User: The target is a YciI-like protein from Neobacillus: MEQLYFLETAIPKKENWLQNMTEEEKAVMAQHFAYVNQLFSEGKIFFSGACTDGAMGIIIYQAESYESAFEMFQNDPLVKSGITNTDLHPFKAGHMQ

The starting design is a 91-residue minibinder: MKRVRTDDGVVYYDDLELDDGSEVLVSLSAVKVSPDSDDYRVNFSGMDPYGDQLYLSVIVDGELSEEEYEELLEELAEIAREFFDELRRRR

Co-folded model of the target and the binder:
Amino acid sequence: MEQLYFLETAIPKKENWLQNMTEEEKAVMAQHFAYVNQLFSEGKIFFSGACTDGAMGIIIYQAESYESAFEMFQNDPLVKSGITNTDLHPFKAGHMQ
Amino acid sequence: MKRVRTDDGVVYYDDLELDDGSEVLVSLSAVKVSPDSDDYRVNFSGMDPYGDQLYLSVIVDGELSEEEYEELLEELAEIAREFFDELRRRR
């Protein structure tokens, strides 16, 4: 089975967002972490991380199709809440160590 | 200690204040390993406001009670606080 890769980006709507989250936003982030951690343990996430300057967070899904990745993207609590600007893009890795 | 219910279960979370005054968001959740398993995967994570992250995943036999998950989060949170304080000292 060939695995394809899809990039989710999450870009804050506010400056210094990670330092200034509201209680509602923290609850969404906790749900987001739980979701990402579970998908990672199921082998659905190839890579995830966040820019240390706060520019964006990313998730790279492993999936057999765009439709499968989009379903995972739509179910991300961060995406559902709208507290960040989120997008999903087909992705190919160029280099890895 | 705070809780939020999701389609997949309950997420337990809290804010920890580090020695330098910054905060770490910690969370804990658990999901069955598979529909036919008695094992649960317990996931714990912490993130500081600079993007440093801690992630722990363990498999336990059987479901813990709500009180047991809360106690586990408290214990892991204290360990995480000490770990993040050490990371901050190196910066």

How does it sit on the target?

Expert: It lays a sheet of strands across a largely helical surface. Binder V11, Y13, L25 and M47 cover a patch that includes target A27, A30, F33 and A34. Binder K2 forms a salt bridge with target E23, while binder D15 and E23 pair with target K26. All structures and binding outcomes here are computed, not measured.

User: What do V4P, V11L, Y13F and L25S do in the first round?

Expert: The variant is expected to be a much weaker binder. The original residues touch the target from K26 to A34, but their replacements leave no reliable pose. Proline may disrupt the first strand and serine removes hydrophobic surface, though no single edit can be blamed.

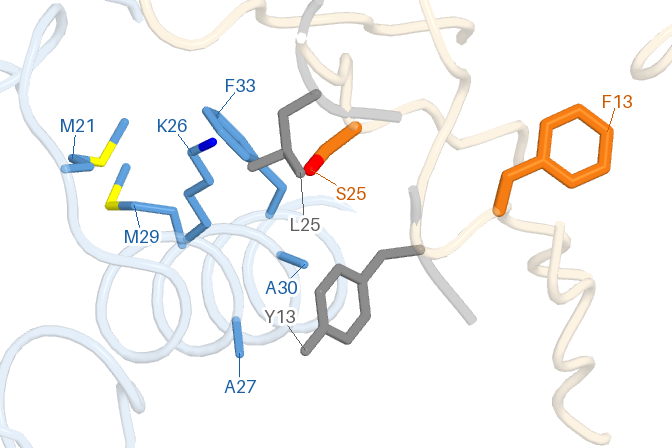
L25S and Y13F are shown near target K26, A30 and F33, with old side chains gray, new ones orange and target residues blue. These views use one predicted model apiece and draw its polar contacts as dashes; only those that persist from model to model count as bonds in the text.

User: What about L25D alone?

Expert: Much weaker binding is predicted. On the third strand, leucine rests against target K26, M29 and F33; with aspartate, the binder cannot be placed confidently. Burying a charge in that mostly nonpolar patch is probably costly.

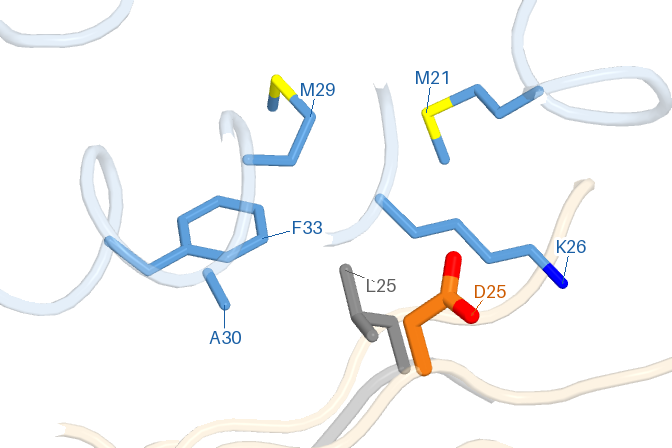
L25D appears beside target K26, M29 and F33.

User: And T6N, D15K, L25V and Y50S?

Expert: This is also expected to be a far weaker binder, and its pose is uncertain. D15K reverses a charge paired with target K26, and L25V shortens a hydrophobic contact. Either could hurt, as could changing T6, which meets target Q31, or Y50, which grazes target Q19 and T52.

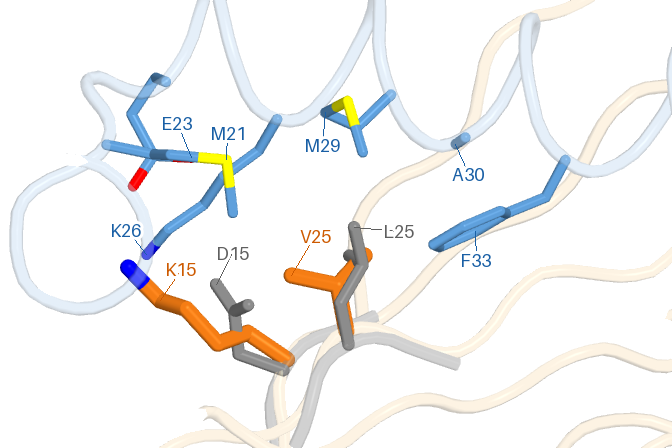
L25V and D15K are overlaid on the earlier design's pose, near target E23, K26 and F33.

User: How does P49A fare?

Expert: It is expected to be a stronger binder and becomes the current lead. Alanine keeps this loop against target Q19 but loses proline's backbone hydrogen bond to it, so the contacts don't explain the gain.

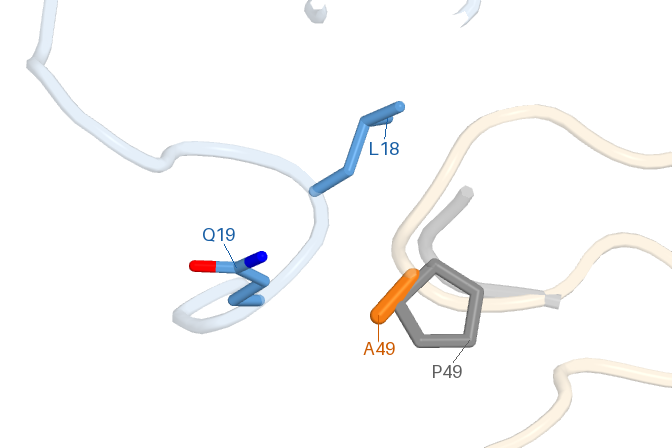
P49A is shown with target L18 and Q19.

User: What follows from L25Q, S29L, R41Y and N43L?

Expert: The prediction is a much weaker binder. Q25 hydrogen-bonds to the backbone of target K26 but gives up M29 and F33, and Y41 loses target S41. The new leucines meet target A34, N37 and Q38. Binder V31 loses its packing, and the hydrogen bond to target N37 shifts from binder S45 to the F44 backbone. Lost hydrophobic cover at position 25 is one plausible cause.

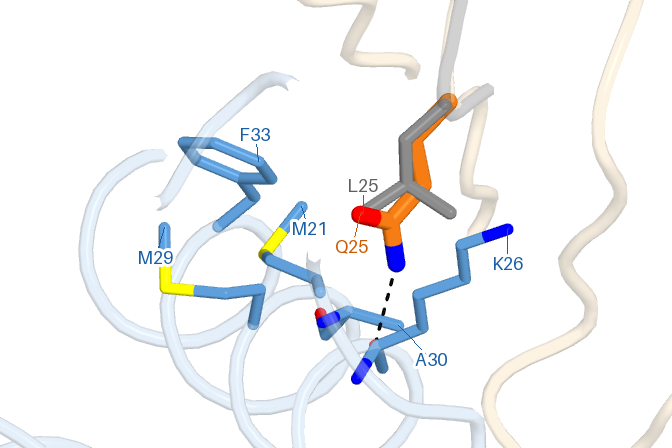
L25Q appears among target K26, M29 and F33.

User: And N43D with M47I?

Expert: The pair is expected to make a stronger binder, and both join the current lead. These fourth-strand positions keep their partners: target N37 for 43, and target L18 and F33 for 47. Elsewhere, binder Y13 gains target K26, L25 gains target M21, and R41 hydrogen-bonds to target Q38, while V11 loses target A34. The sheet may settle better, through either edit or both.

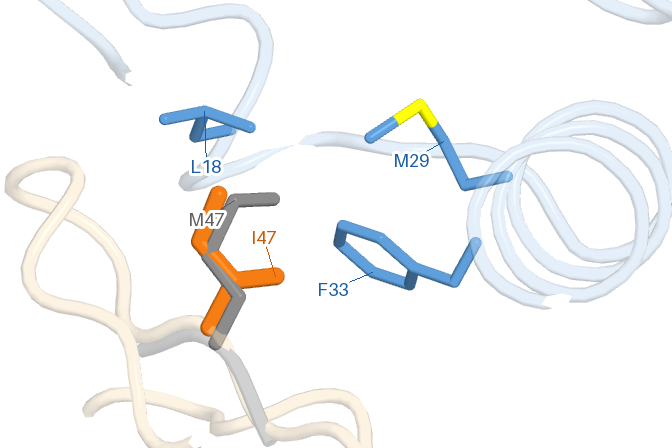
M47I is drawn with target L18, M29 and F33.

User: What does V11I do?

Expert: Stronger binding is predicted, so it is carried forward. On the second strand, valine rests only on target A30, whereas isoleucine also reaches Q31 and A34. Its extra carbon seems to fill space over the helix.

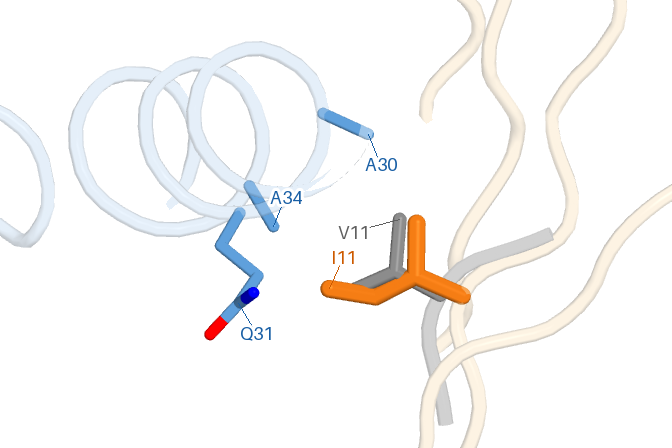
V11I faces target A30, Q31 and A34.

User: What about the binder's E23D?

Expert: That is expected to be a weaker binder. The third-strand glutamate forms a salt bridge with target K26, while aspartate makes no lasting contact, probably because it is too short.

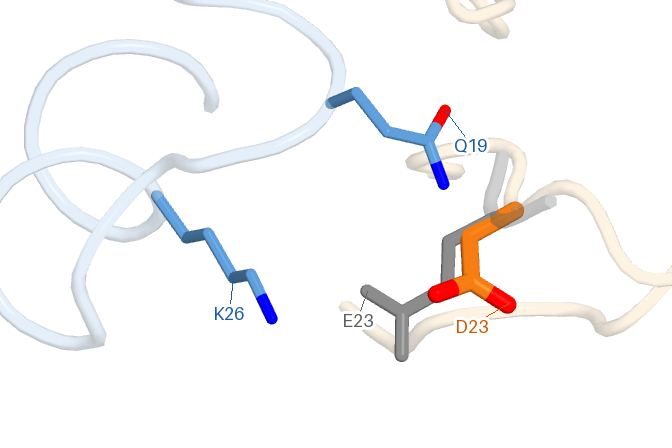
Binder E23D is shown near target Q19 and K26.

User: How about Y13L and L25E?

Expert: A much weaker binder is expected, with no dependable pose. Y13 covers target K26, A27 and A30, and L25 covers target M21 and K26. Removing the ring and introducing a charge could each disturb this patch.

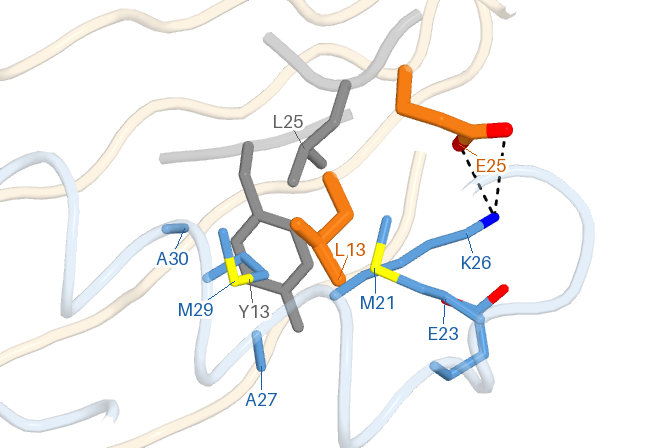
Y13L and L25E appear with target M21, K26, A27 and A30.

User: And I47Y?

Expert: Predicted binding weakens. Tyrosine keeps target L18 and F33 and adds M29, but binder L25 loses target M21. The larger ring may shift the neighbouring packing.

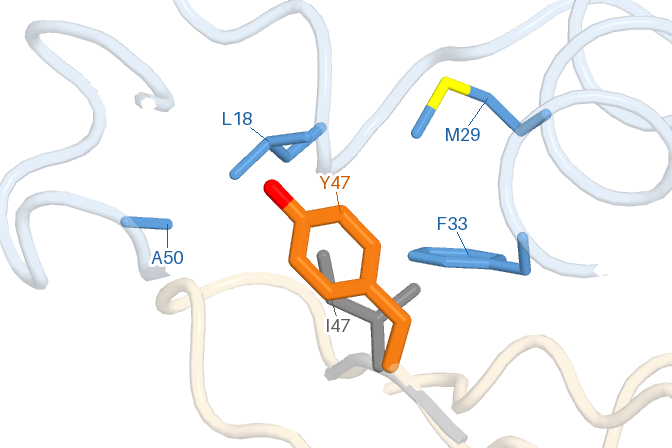
I47Y is drawn beside target L18, M29 and F33.

User: What happens in the round with K2R, Q53E, Y55N and L64P?

Expert: This is expected to be a stronger binder, and all four enter the current lead. R2 retains the salt bridge to target E23, though it lies near the like-charged target K26. On the fifth strand, E53 still only brushes the target, and N55 trades tyrosine's packing on target N37 and F40 for a glancing touch of N37. Loop position 64 has no stable contact either way, and binder R41 loses target S41. These contacts leave the improvement unexplained.

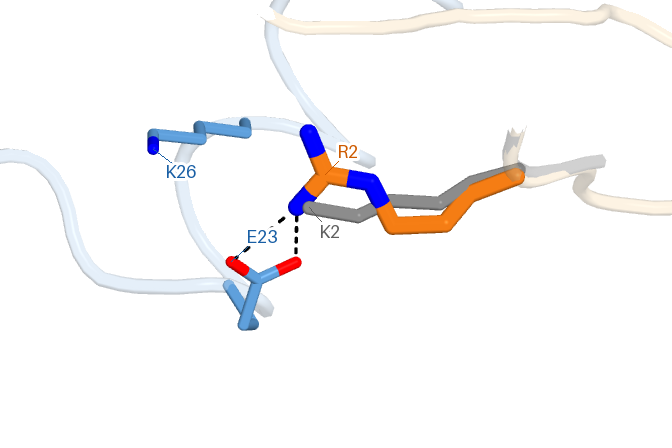
K2R is shown with target E23 and K26.

User: What about V4Y and L25P?

Expert: Together they are expected to give a weaker binder. Position 4 still meets target Q31, but P25 keeps only target M21, losing K26. Binder E53 gains target F33 and G49, while T6 loses target Q31 and R41 its hydrogen bond to target Q38. Proline may distort the strand, although its effect isn't isolated.

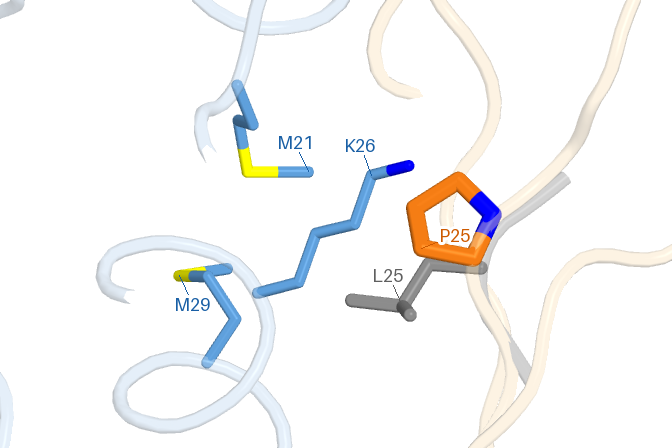
L25P appears near target M21, K26 and M29.

User: And V31A with G51A?

Expert: Predicted binding is about the same, so the current lead stays. Position 31 skims target Q38 either way. A51 adds target C51 and T52 to faint contacts with L18 and A50, apparently too lightly to matter.

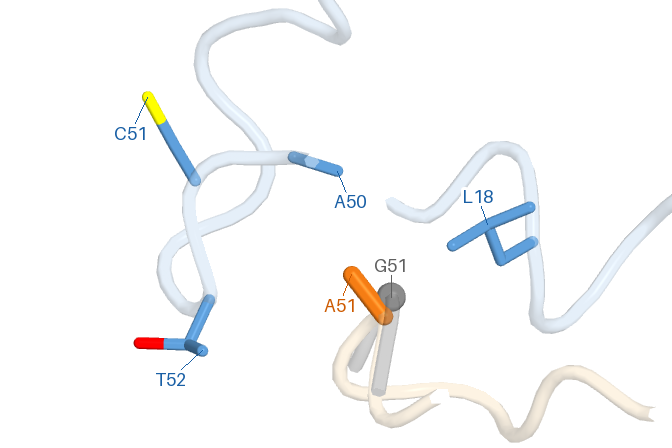
G51A is drawn with target L18, A50, C51 and T52.

User: How does F84Y fare?

Expert: It is expected to be a comparable binder and isn't kept. Neither ring, on the binder's helix, holds a contact with the target.

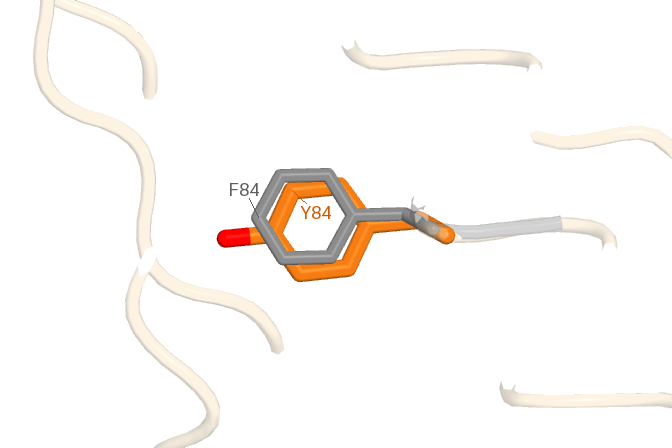
F84Y is shown with no target residue close enough to draw.

User: And K32P?

Expert: Expected binding is essentially unchanged, and the current lead stands. This third-strand position has no persistent target contact with either residue.

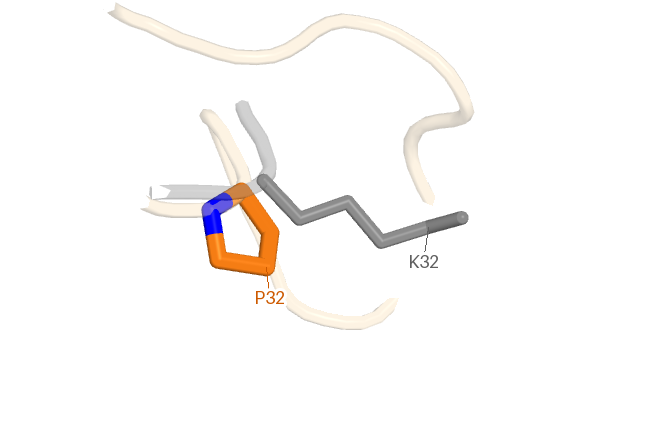
K32P appears with no target residue within drawing range.

User: What does Y13Q do?

Expert: It is expected to be a much weaker binder. Glutamine touches target K26 and hydrogen-bonds to its backbone, but loses A27 and A30. Although binder V4 picks up target A27, R2 loses its salt bridge and D15 its packing on target K26. A broad ring probably covers the small alanines better than a flexible polar chain.

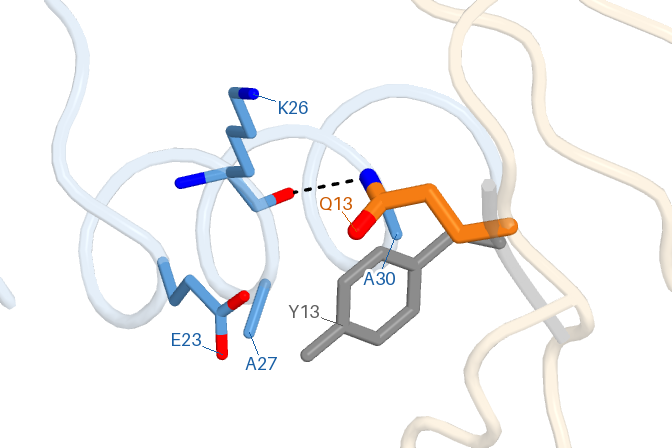
Y13Q is shown against target K26, A27 and A30.

User: What about S29I, V31N, R41T and I47M?

Expert: The prediction is for far weaker binding. I29 settles on target A34, M47 adds target M29, binder L25 swaps target M21 for F33, and the A49 backbone bonds to target Q19. However, positions 31 and 41 both lose target Q38. Losing arginine's hydrogen bond may matter, but the four edits can't be separated.

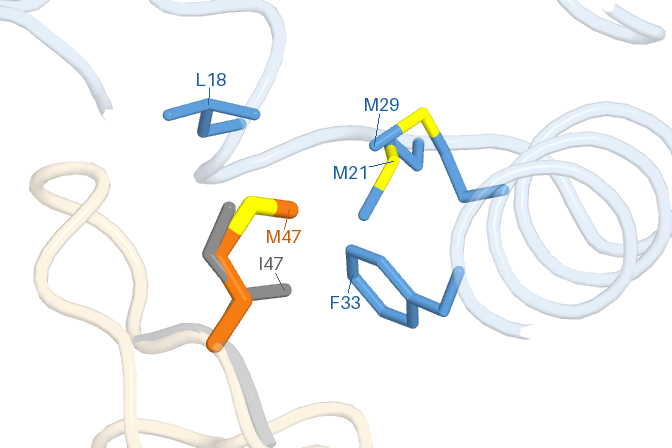
I47M appears among target L18, M21, M29 and F33.

User: And S27A with A49P?

Expert: A similarly strong binder is expected, and neither edit is kept. Position 27 still rests on target A30, and 49 on target Q19. Alanine's earlier advantage at 49 may depend on its surroundings, or S27A may offset its loss.

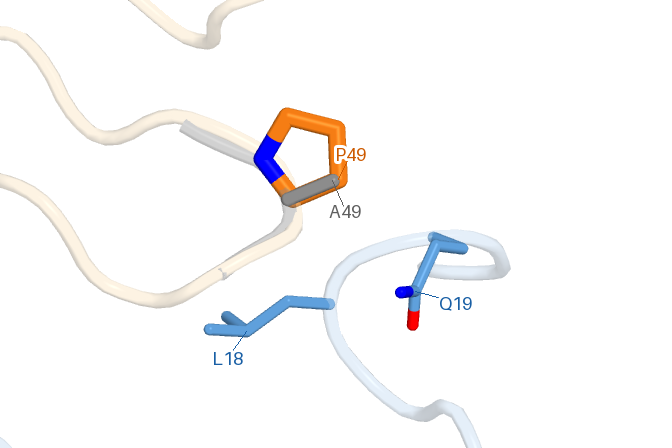
A49P is drawn beside target L18 and Q19.

User: Which design comes out best overall?

Expert: It carries K2R, V11I, N43D, M47I, P49A, Q53E, Y55N and L64P, has a confidently modelled interface, and is expected to be a much stronger binder than the start.

Its sequence is: MRRVRTDDGVIYYDDLELDDGSEVLVSLSAVKVSPDSDDYRVDFSGIDAYGDELNLSVIVDGEPSEEEYEELLEELAEIAREFFDELRRRR

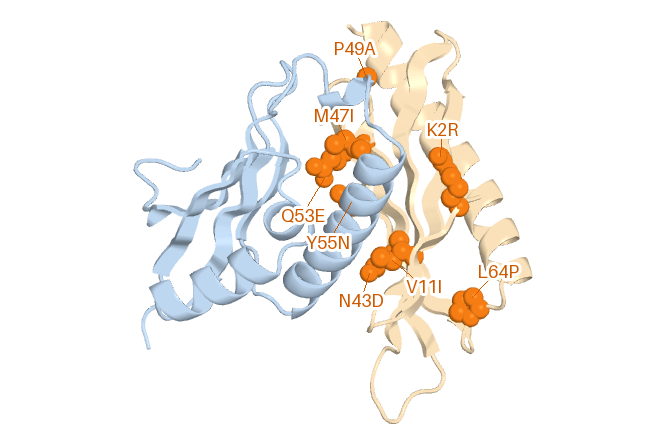
The whole final complex shows the target in pale blue and the binder in pale orange, with side chains that differ from the start as orange spheres.

User: What does this target want from a binder?

Expert: The predictions favor hydrophobic cover along its helical face: isoleucine at binder position 11 over target A30, Q31 and A34, tyrosine at 13 over target K26, A27 and A30, and leucine at 25 against target M21 and K26. At 47, isoleucine suits target L18 and F33 better than tyrosine does.

Around that core, they favor glutamate over aspartate at binder position 23, although its salt bridge is not a steady feature of the final model. The favored design also pairs R2 with target E23 and D15 with target K26, and makes hydrogen bonds from R41 to target Q38 and S45 to target N37, though none is tested alone.

Above all, the predictions argue against aspartate at 25 and glutamine at 13. Every variant replacing L25 or Y13, alone or alongside other edits, is expected to be a weaker binder.